Interviewer: The target is an anaphase-promoting complex subunit 4 WD40 domain-containing protein from a Thorarchaeota archaeon, possibly just one domain of it: MNEELAKILETDFDHWVVSPDASKVAAWNNQGKNMIVFDTETGDNLLTIEVEMDRWYWSPNGNDLVSHDHITTCIWDATTGKFLRGVEAMYERPDE

The starting binder is a nanobody: EVQLVESGGGLVQAGGSLRLSCVASGIPFGNNFNAWYRQPPGNERDWVATIVNDQLAYADSVKGRFTVSRDNAKNTLYLQMNSLEPEDTATYYCWDKKDKIWGQGTLVTVSS

Predicted complex (target, then binder):
């Protein structure tokens, strides 16, 4: 992981999860308005999704991001940040 | 206290159109994340459409027939439903992410 990025994660973010292939990291704060995806090698900001969510995780193949807010689960395209679909039922998955 | 009130449901023939409204009382819709869900009789509540950060998304079963929109000045979420089919019969619910609340629902019945 880029050393400057590692410092930023520890300083500025409450949570982060690394993608299955370790090329990306999704980071967010408790009650924060944004989730940000960084390139782990360059430290570049690749994507910002402007929503408050309790938890984020990667799909097993890394193509999607999944978010939870107690009541709904949302599925997002991990490259474009496009909202793909919602699910009413609370659906928790263990991290890989 | 925030409440959501859906309206515009009713009985319509297949091929017809309806426009649903959801008015938030109290605090305006927050953070631009709102959705419509529907519950067919005897079934679970299914996702229909979402408006989030000016993105629009639709369930496959309603794409091209339904349009979600929001008027922030009127604090109102809309669902325009065209080319209705009997399978669209359900109670339609408004969802507000910020306050994590549902409306009371409005019944749509589509007759063949």
């Amino acid at each position: 992981m880029n050393e400057e990025l590692a410092k930023i994660l520890e300083t500025d973010f409450d949570h982060w999860v690394v993608s299955p292939d370790a090329s990306k990291v999704a980071a967010w704060n408790n009650q924060g308005k944004n989730m940000i995806v960084f390139d782990t090698e360059t430290g570049d900001n690749l994507l910002t999704i402007e929503v408050e969510m309790d938890r984020w995780y990667w799909s097993p193949n890394g193509n999607d991001l999944v978010s939870h807010d107690h009541i709904t689960t949302c599925i997002w395209d991990a490259t474009t940040g496009k909202f793909l679909r919602g699910v009413e039922a609370m659906y928790e998955r263990p991290d890989e | 206290e925030v409440q959501l009130v859906e309206s515009g449901g009713g009985l319509v023939q297949a091929g017809g159109s309806l426009r649903l409204s959801c008015v938030a009382s109290g605090i305006p819709f927050g953070n631009n994340f709102n959705a419509w869900y529907r519950q067919p009789p005897g079934n679970e509540r299914d996702w229909v459409a979402t408006i989030v950060n000016d993105q629009l998304a639709y369930a496959d079963s309603v794409k091209g027939r339904f349009t979600v929109s929001r008027d922030n000045a009127k604090n109102t979420l809309y669902l325009q439903m065209n080319s209705l089919e009997p399978e669209d019969t359900a109670t339609y619910y408004c969802w507000d992410k910020k306050d994590k609340i549902w409306g009371q629902g409005t019944l749509v019945t589509v007759s063949s």

How does it sit?

Designer: All structures and outcomes here are a model's predictions, plausible but unverified by measurement. Numbering runs sequentially along each chain, without an antibody scheme. The nanobody lies across target strands and loops, with F33 of CDR1 in a hydrophobic patch. CDR2 and framework W47 gather around target F83, CDR3 reaches target M53, D69 and I71, and framework Y37 and R45 meet target E88.

Interviewer: In CDR2, N53 rests against target E50 and hydrogen-bonds to its backbone. Does N53R impair predicted binding?

Designer: Yes, severely. The mutant has no reliable pose. Arginine is probably too long to preserve that close backbone bond.

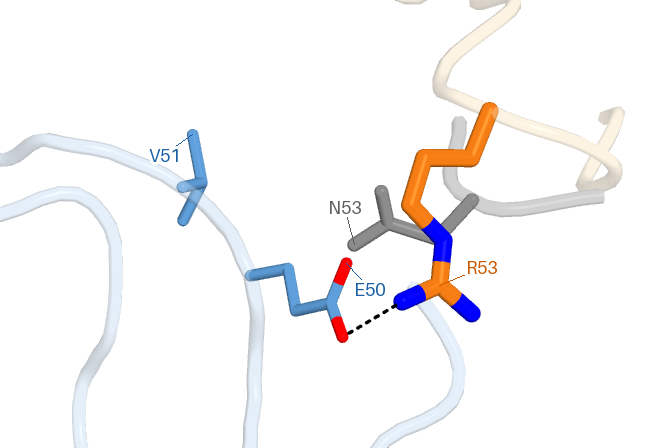
N53R near target E50 and V51, with the old side chain gray, the new one orange and target residues blue. Each close-up shows one of several predicted models, with close polar atoms joined by dashes; the description keeps to bonds found in a majority of the models.

Interviewer: Nearby, binder Q55 hydrogen-bonds to the backbone of target G81 and F83 and touches K82. Assume Q55I is introduced. Is binding predicted to drop?

Designer: Yes, it's predicted to drop sharply, and the placement becomes uncertain. Isoleucine's side chain cannot hydrogen-bond, which likely removes an anchor.

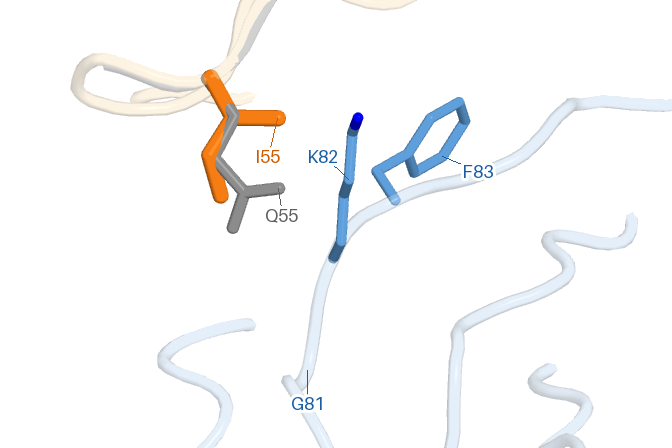
Q55I laid onto the earlier pose, beside target G81, K82 and F83.

Interviewer: Binder F33 contacts target V51, M53, C74, W76 and F83, while K100 in CDR3 only grazes target D54, D69, H70 and I71. What is the expected outcome of F33D with K100V?

Designer: Probably much weaker binding, with no dependable pose. Burying a charge in the hydrophobic patch is a plausible cause, though K100V may contribute.

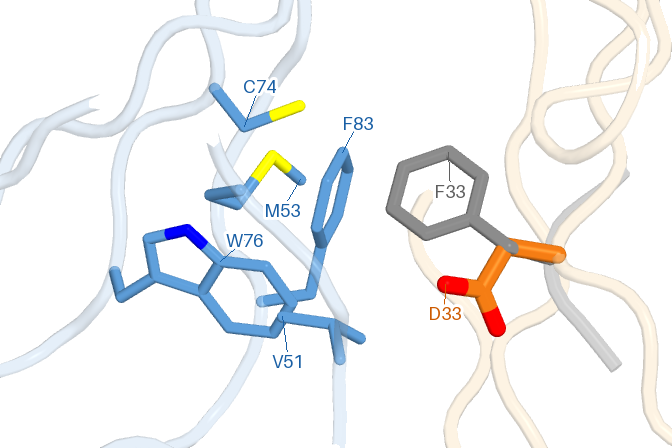
F33D among target V51, M53, C74, W76 and F83.

Interviewer: Does Q55S, at the binder glutamine holding the target's G81 and F83 backbone, improve complementarity?

Designer: No, modelled binding is far worse, and no clear pose emerges. Serine is polar but probably cannot span the gap.

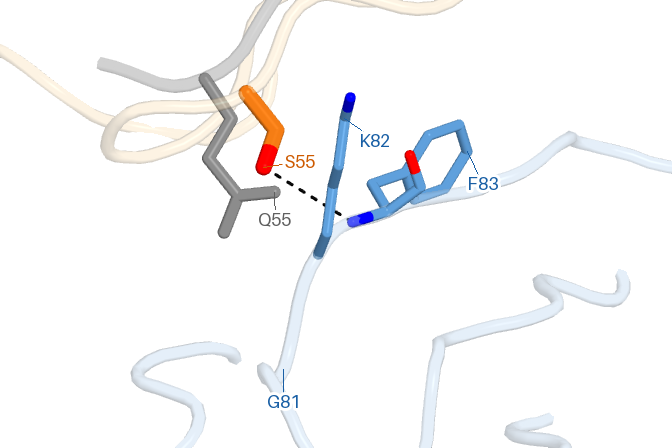
Q55S beside target G81, K82 and F83.

Interviewer: T50 in CDR2 touches target F83, and W95 in CDR3 lies on target I71 and T72. Would T50D with W95Y mature affinity?

Designer: No, predicted affinity erodes badly, leaving no trustworthy pose. Aspartate may be a poor neighbour for the phenyl ring, but this mutant cannot separate the substitutions.

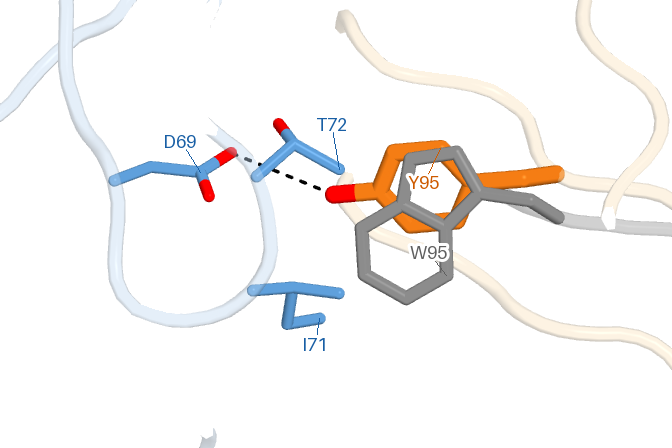
W95Y near target D69, I71 and T72.

Interviewer: Does F33I, replacing the binder's ring in the hydrophobic patch, impair binding?

Designer: Yes, predicted binding suffers greatly. Isoleucine keeps target V51 and W76 but loses M53, C74 and F83, and binder N53 lets go of target E50. Branching next to the backbone may fit poorly here.

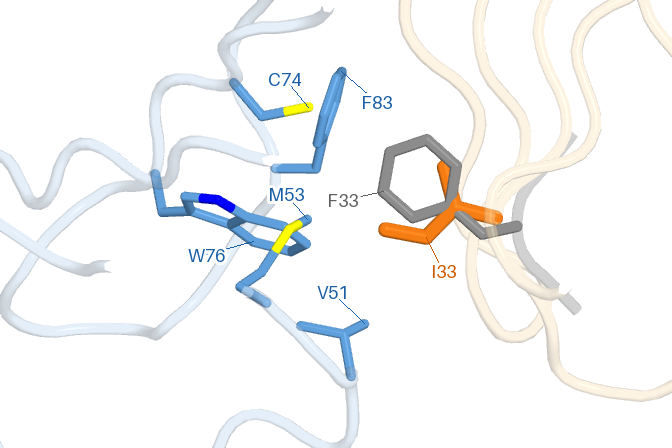
F33I among target V51, M53, C74, W76 and F83.

Interviewer: Binder F33 and CDR2's A57 both touch target F83. Assume F33M and A57L are introduced. Is binding predicted to drop?

Designer: Yes, steeply, and the model cannot place the binder with confidence. Leucine might crowd target F83, or flexible methionine might fill the patch less well.

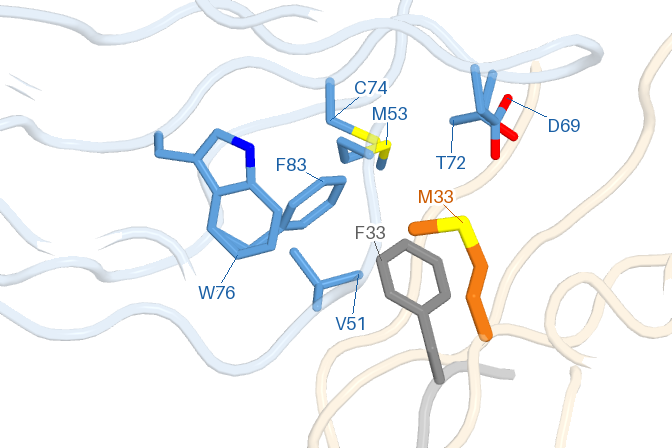
F33M with target residues including M53, C74, W76 and F83.

Interviewer: Binder Q55 holds the target's G81 and F83 backbone, and binder W95 covers target I71 and T72. What should we expect from Q55F with W95R?

Designer: Probably greatly diminished binding, without a settled pose. Phenylalanine cannot make glutamine's bonds, and arginine brings charge against an isoleucine. Either could be responsible.

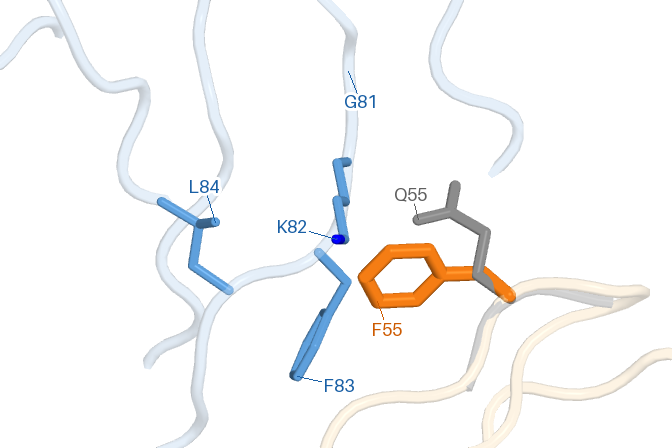
Q55F laid onto the earlier pose, beside target G81, K82, F83 and L84.

Interviewer: Take binder F33 in the hydrophobic patch and W95 over target I71 and T72. Does F33L with W95Y improve complementarity?

Designer: Yes, predicted binding improves, and this mutant becomes the current lead. Y95 keeps both contacts and adds a hydrogen bond to target D69, while L33 touches only target F83. Binder R45 gains a salt bridge to target E88 and binder K100 settles against D69, though binder N53 no longer packs against target E50. Tyrosine's hydroxyl plausibly helps, but neither substitution can take sole credit. Since W95Y is tolerated here, T50D looks the likelier culprit earlier.

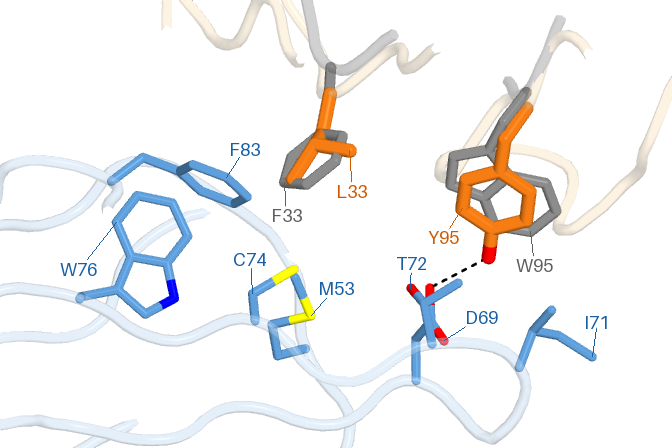
F33L and W95Y with target residues including D69, I71, T72 and F83.

Interviewer: In the current lead, T50 still touches target F83. Would T50E count as affinity-maturing?

Designer: No, computed affinity falls a long way and the pose is unresolved. A carboxylate probably pays heavily for shedding water beside that ring.

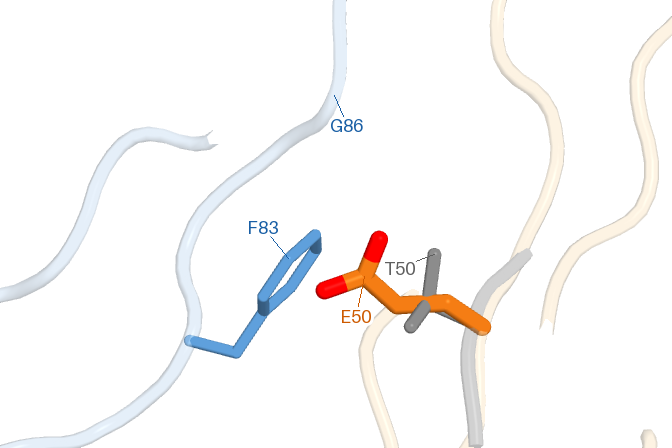
T50E laid onto the earlier pose, near target F83 and G86.

Interviewer: Binder L33 touches target F83, while binder Y95 bonds to target D69 and covers I71 and T72. Does L33V with Y95F impair binding?

Designer: Yes, modelled binding is badly impaired, with no convincing pose. Phenylalanine lacks the hydroxyl, and valine is shorter than leucine and branched like isoleucine. Both may matter.

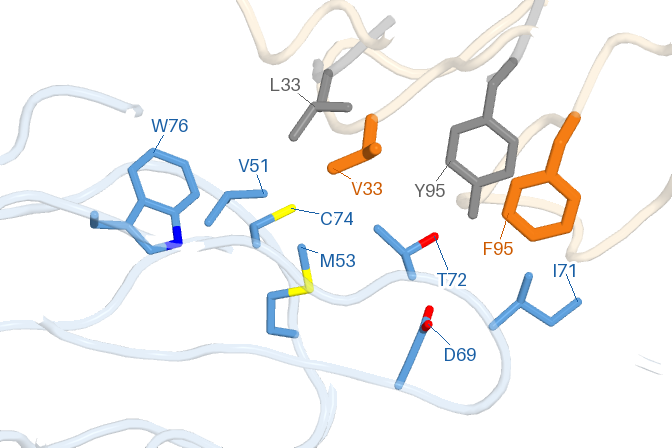
L33V and Y95F with target residues including V51, D69, I71 and W76.

Interviewer: K97 in CDR3 hydrogen-bonds to the backbone of target E52 and lies against M53 and D69. Assume K97Q is introduced. Is binding predicted to drop?

Designer: No, it's predicted to rise, so K97Q joins F33L and W95Y in the current lead. Glutamine keeps the same contacts, and binder L33 now also reaches target W76. A neutral amide may sit more comfortably against methionine, but the contacts don't fully explain the gain.

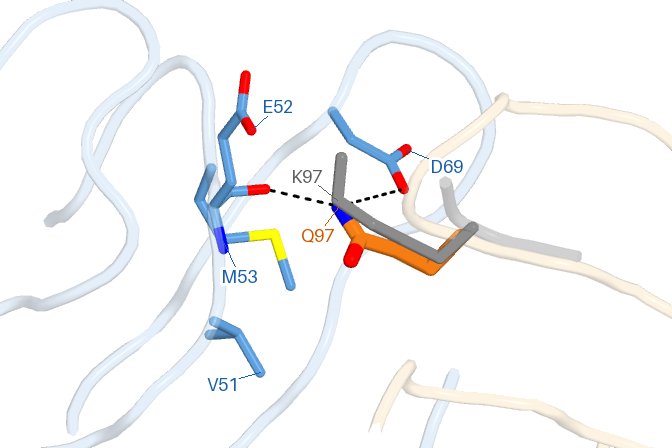
K97Q near target V51, E52, M53 and D69.

Interviewer: P28 in CDR1 has no lasting target contact, and binder N53 bonds to the backbone of target E50. What is the expected outcome of P28T with N53G?

Designer: Probably about unchanged binding, so neither is kept. Neither new residue touches the target consistently. The backbone bond seems dispensable here, suggesting that N53R suffers more from arginine's bulk or charge than from losing it.

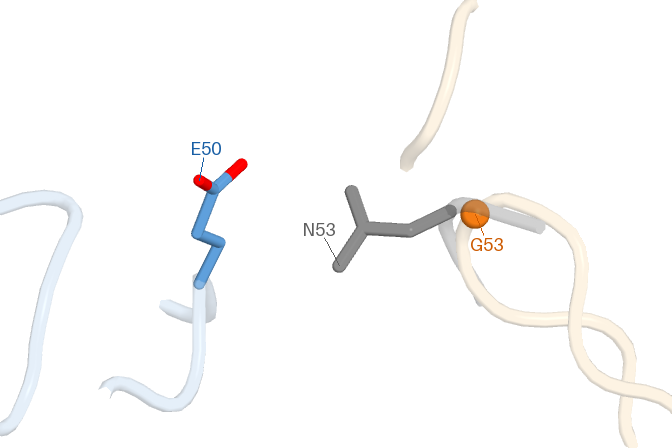
N53G beside target E50.

Interviewer: With Q97 in place, binder T50 remains against target F83. Does T50E improve complementarity in this setting?

Designer: No, predicted binding again worsens greatly, with no reliable placement. The repeat supports the inference that an acid doesn't suit this spot.

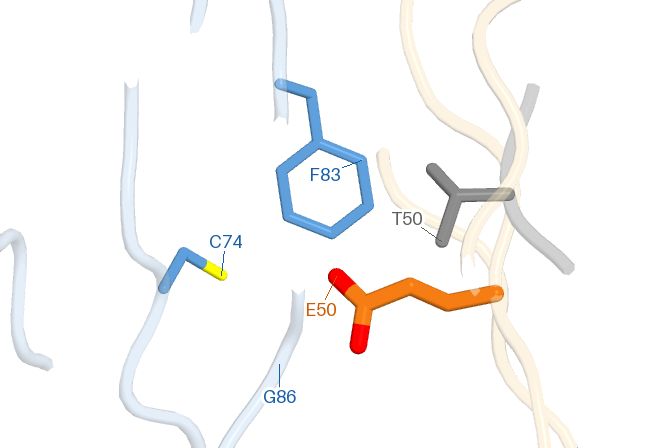
T50E near target C74, F83 and G86.

Interviewer: Binder Y95 bonds to target D69, and binder Q97 to the backbone of target E52. Would Y95V with Q97R mature affinity?

Designer: No, it erodes predicted affinity. Valine still touches target I71 and T72, and arginine keeps M53 and forms a salt bridge with D69, but both original hydrogen bonds vanish. Binder W102 also leaves target I71. Those losses apparently outweigh the bridge and new contacts from binder N32 and L33 to target E50 and V51, respectively.

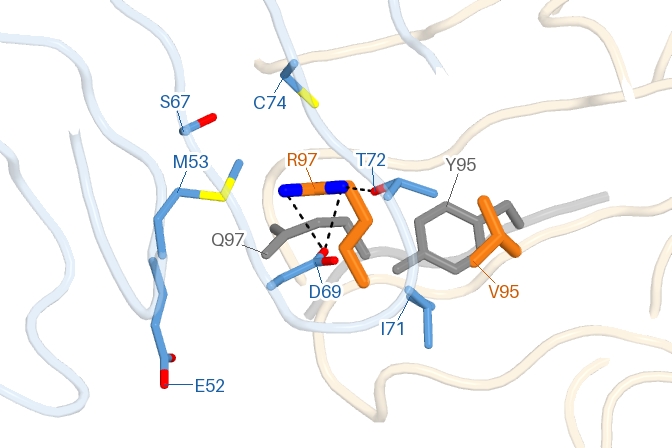
Y95V and Q97R with target residues including E52, M53, D69 and I71.

Interviewer: Besides its backbone bond, binder Q97 rests on target M53 and D69. Does Q97Y impair binding?

Designer: Yes, predicted binding is impaired. Tyrosine lies against target M53 and C74, giving up D69 and the E52 bond. Binder L33 gains target V51, but binder Y37 loses target T72 and binder V52 loses target F83. Binder Q55 leans onto F83 and drops its bond to target G81. The ring probably nudges the interface out of position.

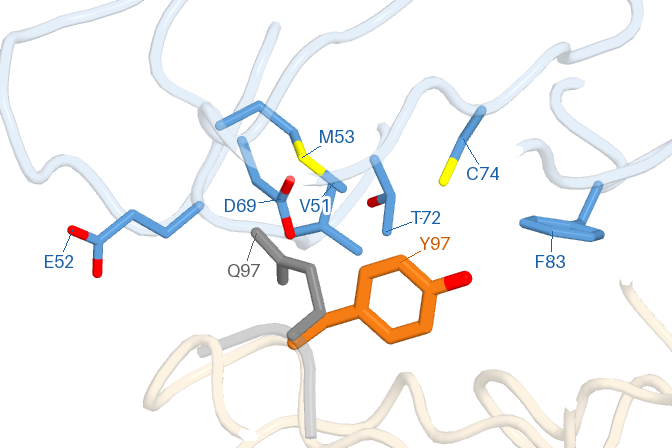
Q97Y with target residues including E52, M53, D69 and C74.

Interviewer: Which design comes out best overall?

Designer: The one carrying F33L, W95Y and K97Q, with a confidently modelled interface and far better predicted binding than the start: EVQLVESGGGLVQAGGSLRLSCVASGIPFGNNLNAWYRQPPGNERDWVATIVNDQLAYADSVKGRFTVSRDNAKNTLYLQMNSLEPEDTATYYCYDQKDKIWGQGTLVTVSS

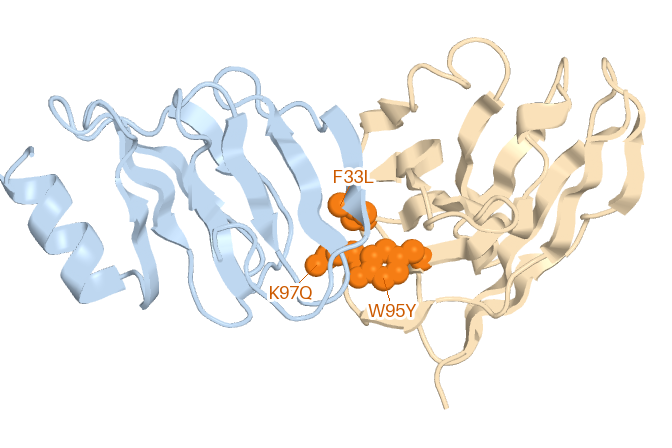
The final complex, with the target pale blue, the binder pale orange and the substituted side chains as orange spheres.

Interviewer: What does this target want from a binder?

Designer: The predictions favor uncharged, well-fitting side chains around target W76 and F83, supplied by binder L33, W47, T50, V52 and A57. Shape seems to matter at binder position 33, where leucine succeeds alongside Y95 while mutants with isoleucine, valine, methionine or aspartate fare poorly, most with a second substitution.

Around that core, they favor hydrogen bonds of suitable reach: binder Q55 to the target's G81 and F83 backbone, Q97 to its E52 backbone, and Y95 to its D69, with the ring over I71 and T72. Binder R45 and K100 add salt bridges to target E88 and D54, respectively. On the binder, the predictions argue against acids at 50, arginine at 53, short or nonpolar residues at 55, and a bulky ring at 97. They also suggest that a new salt bridge need not repay lost hydrogen bonds.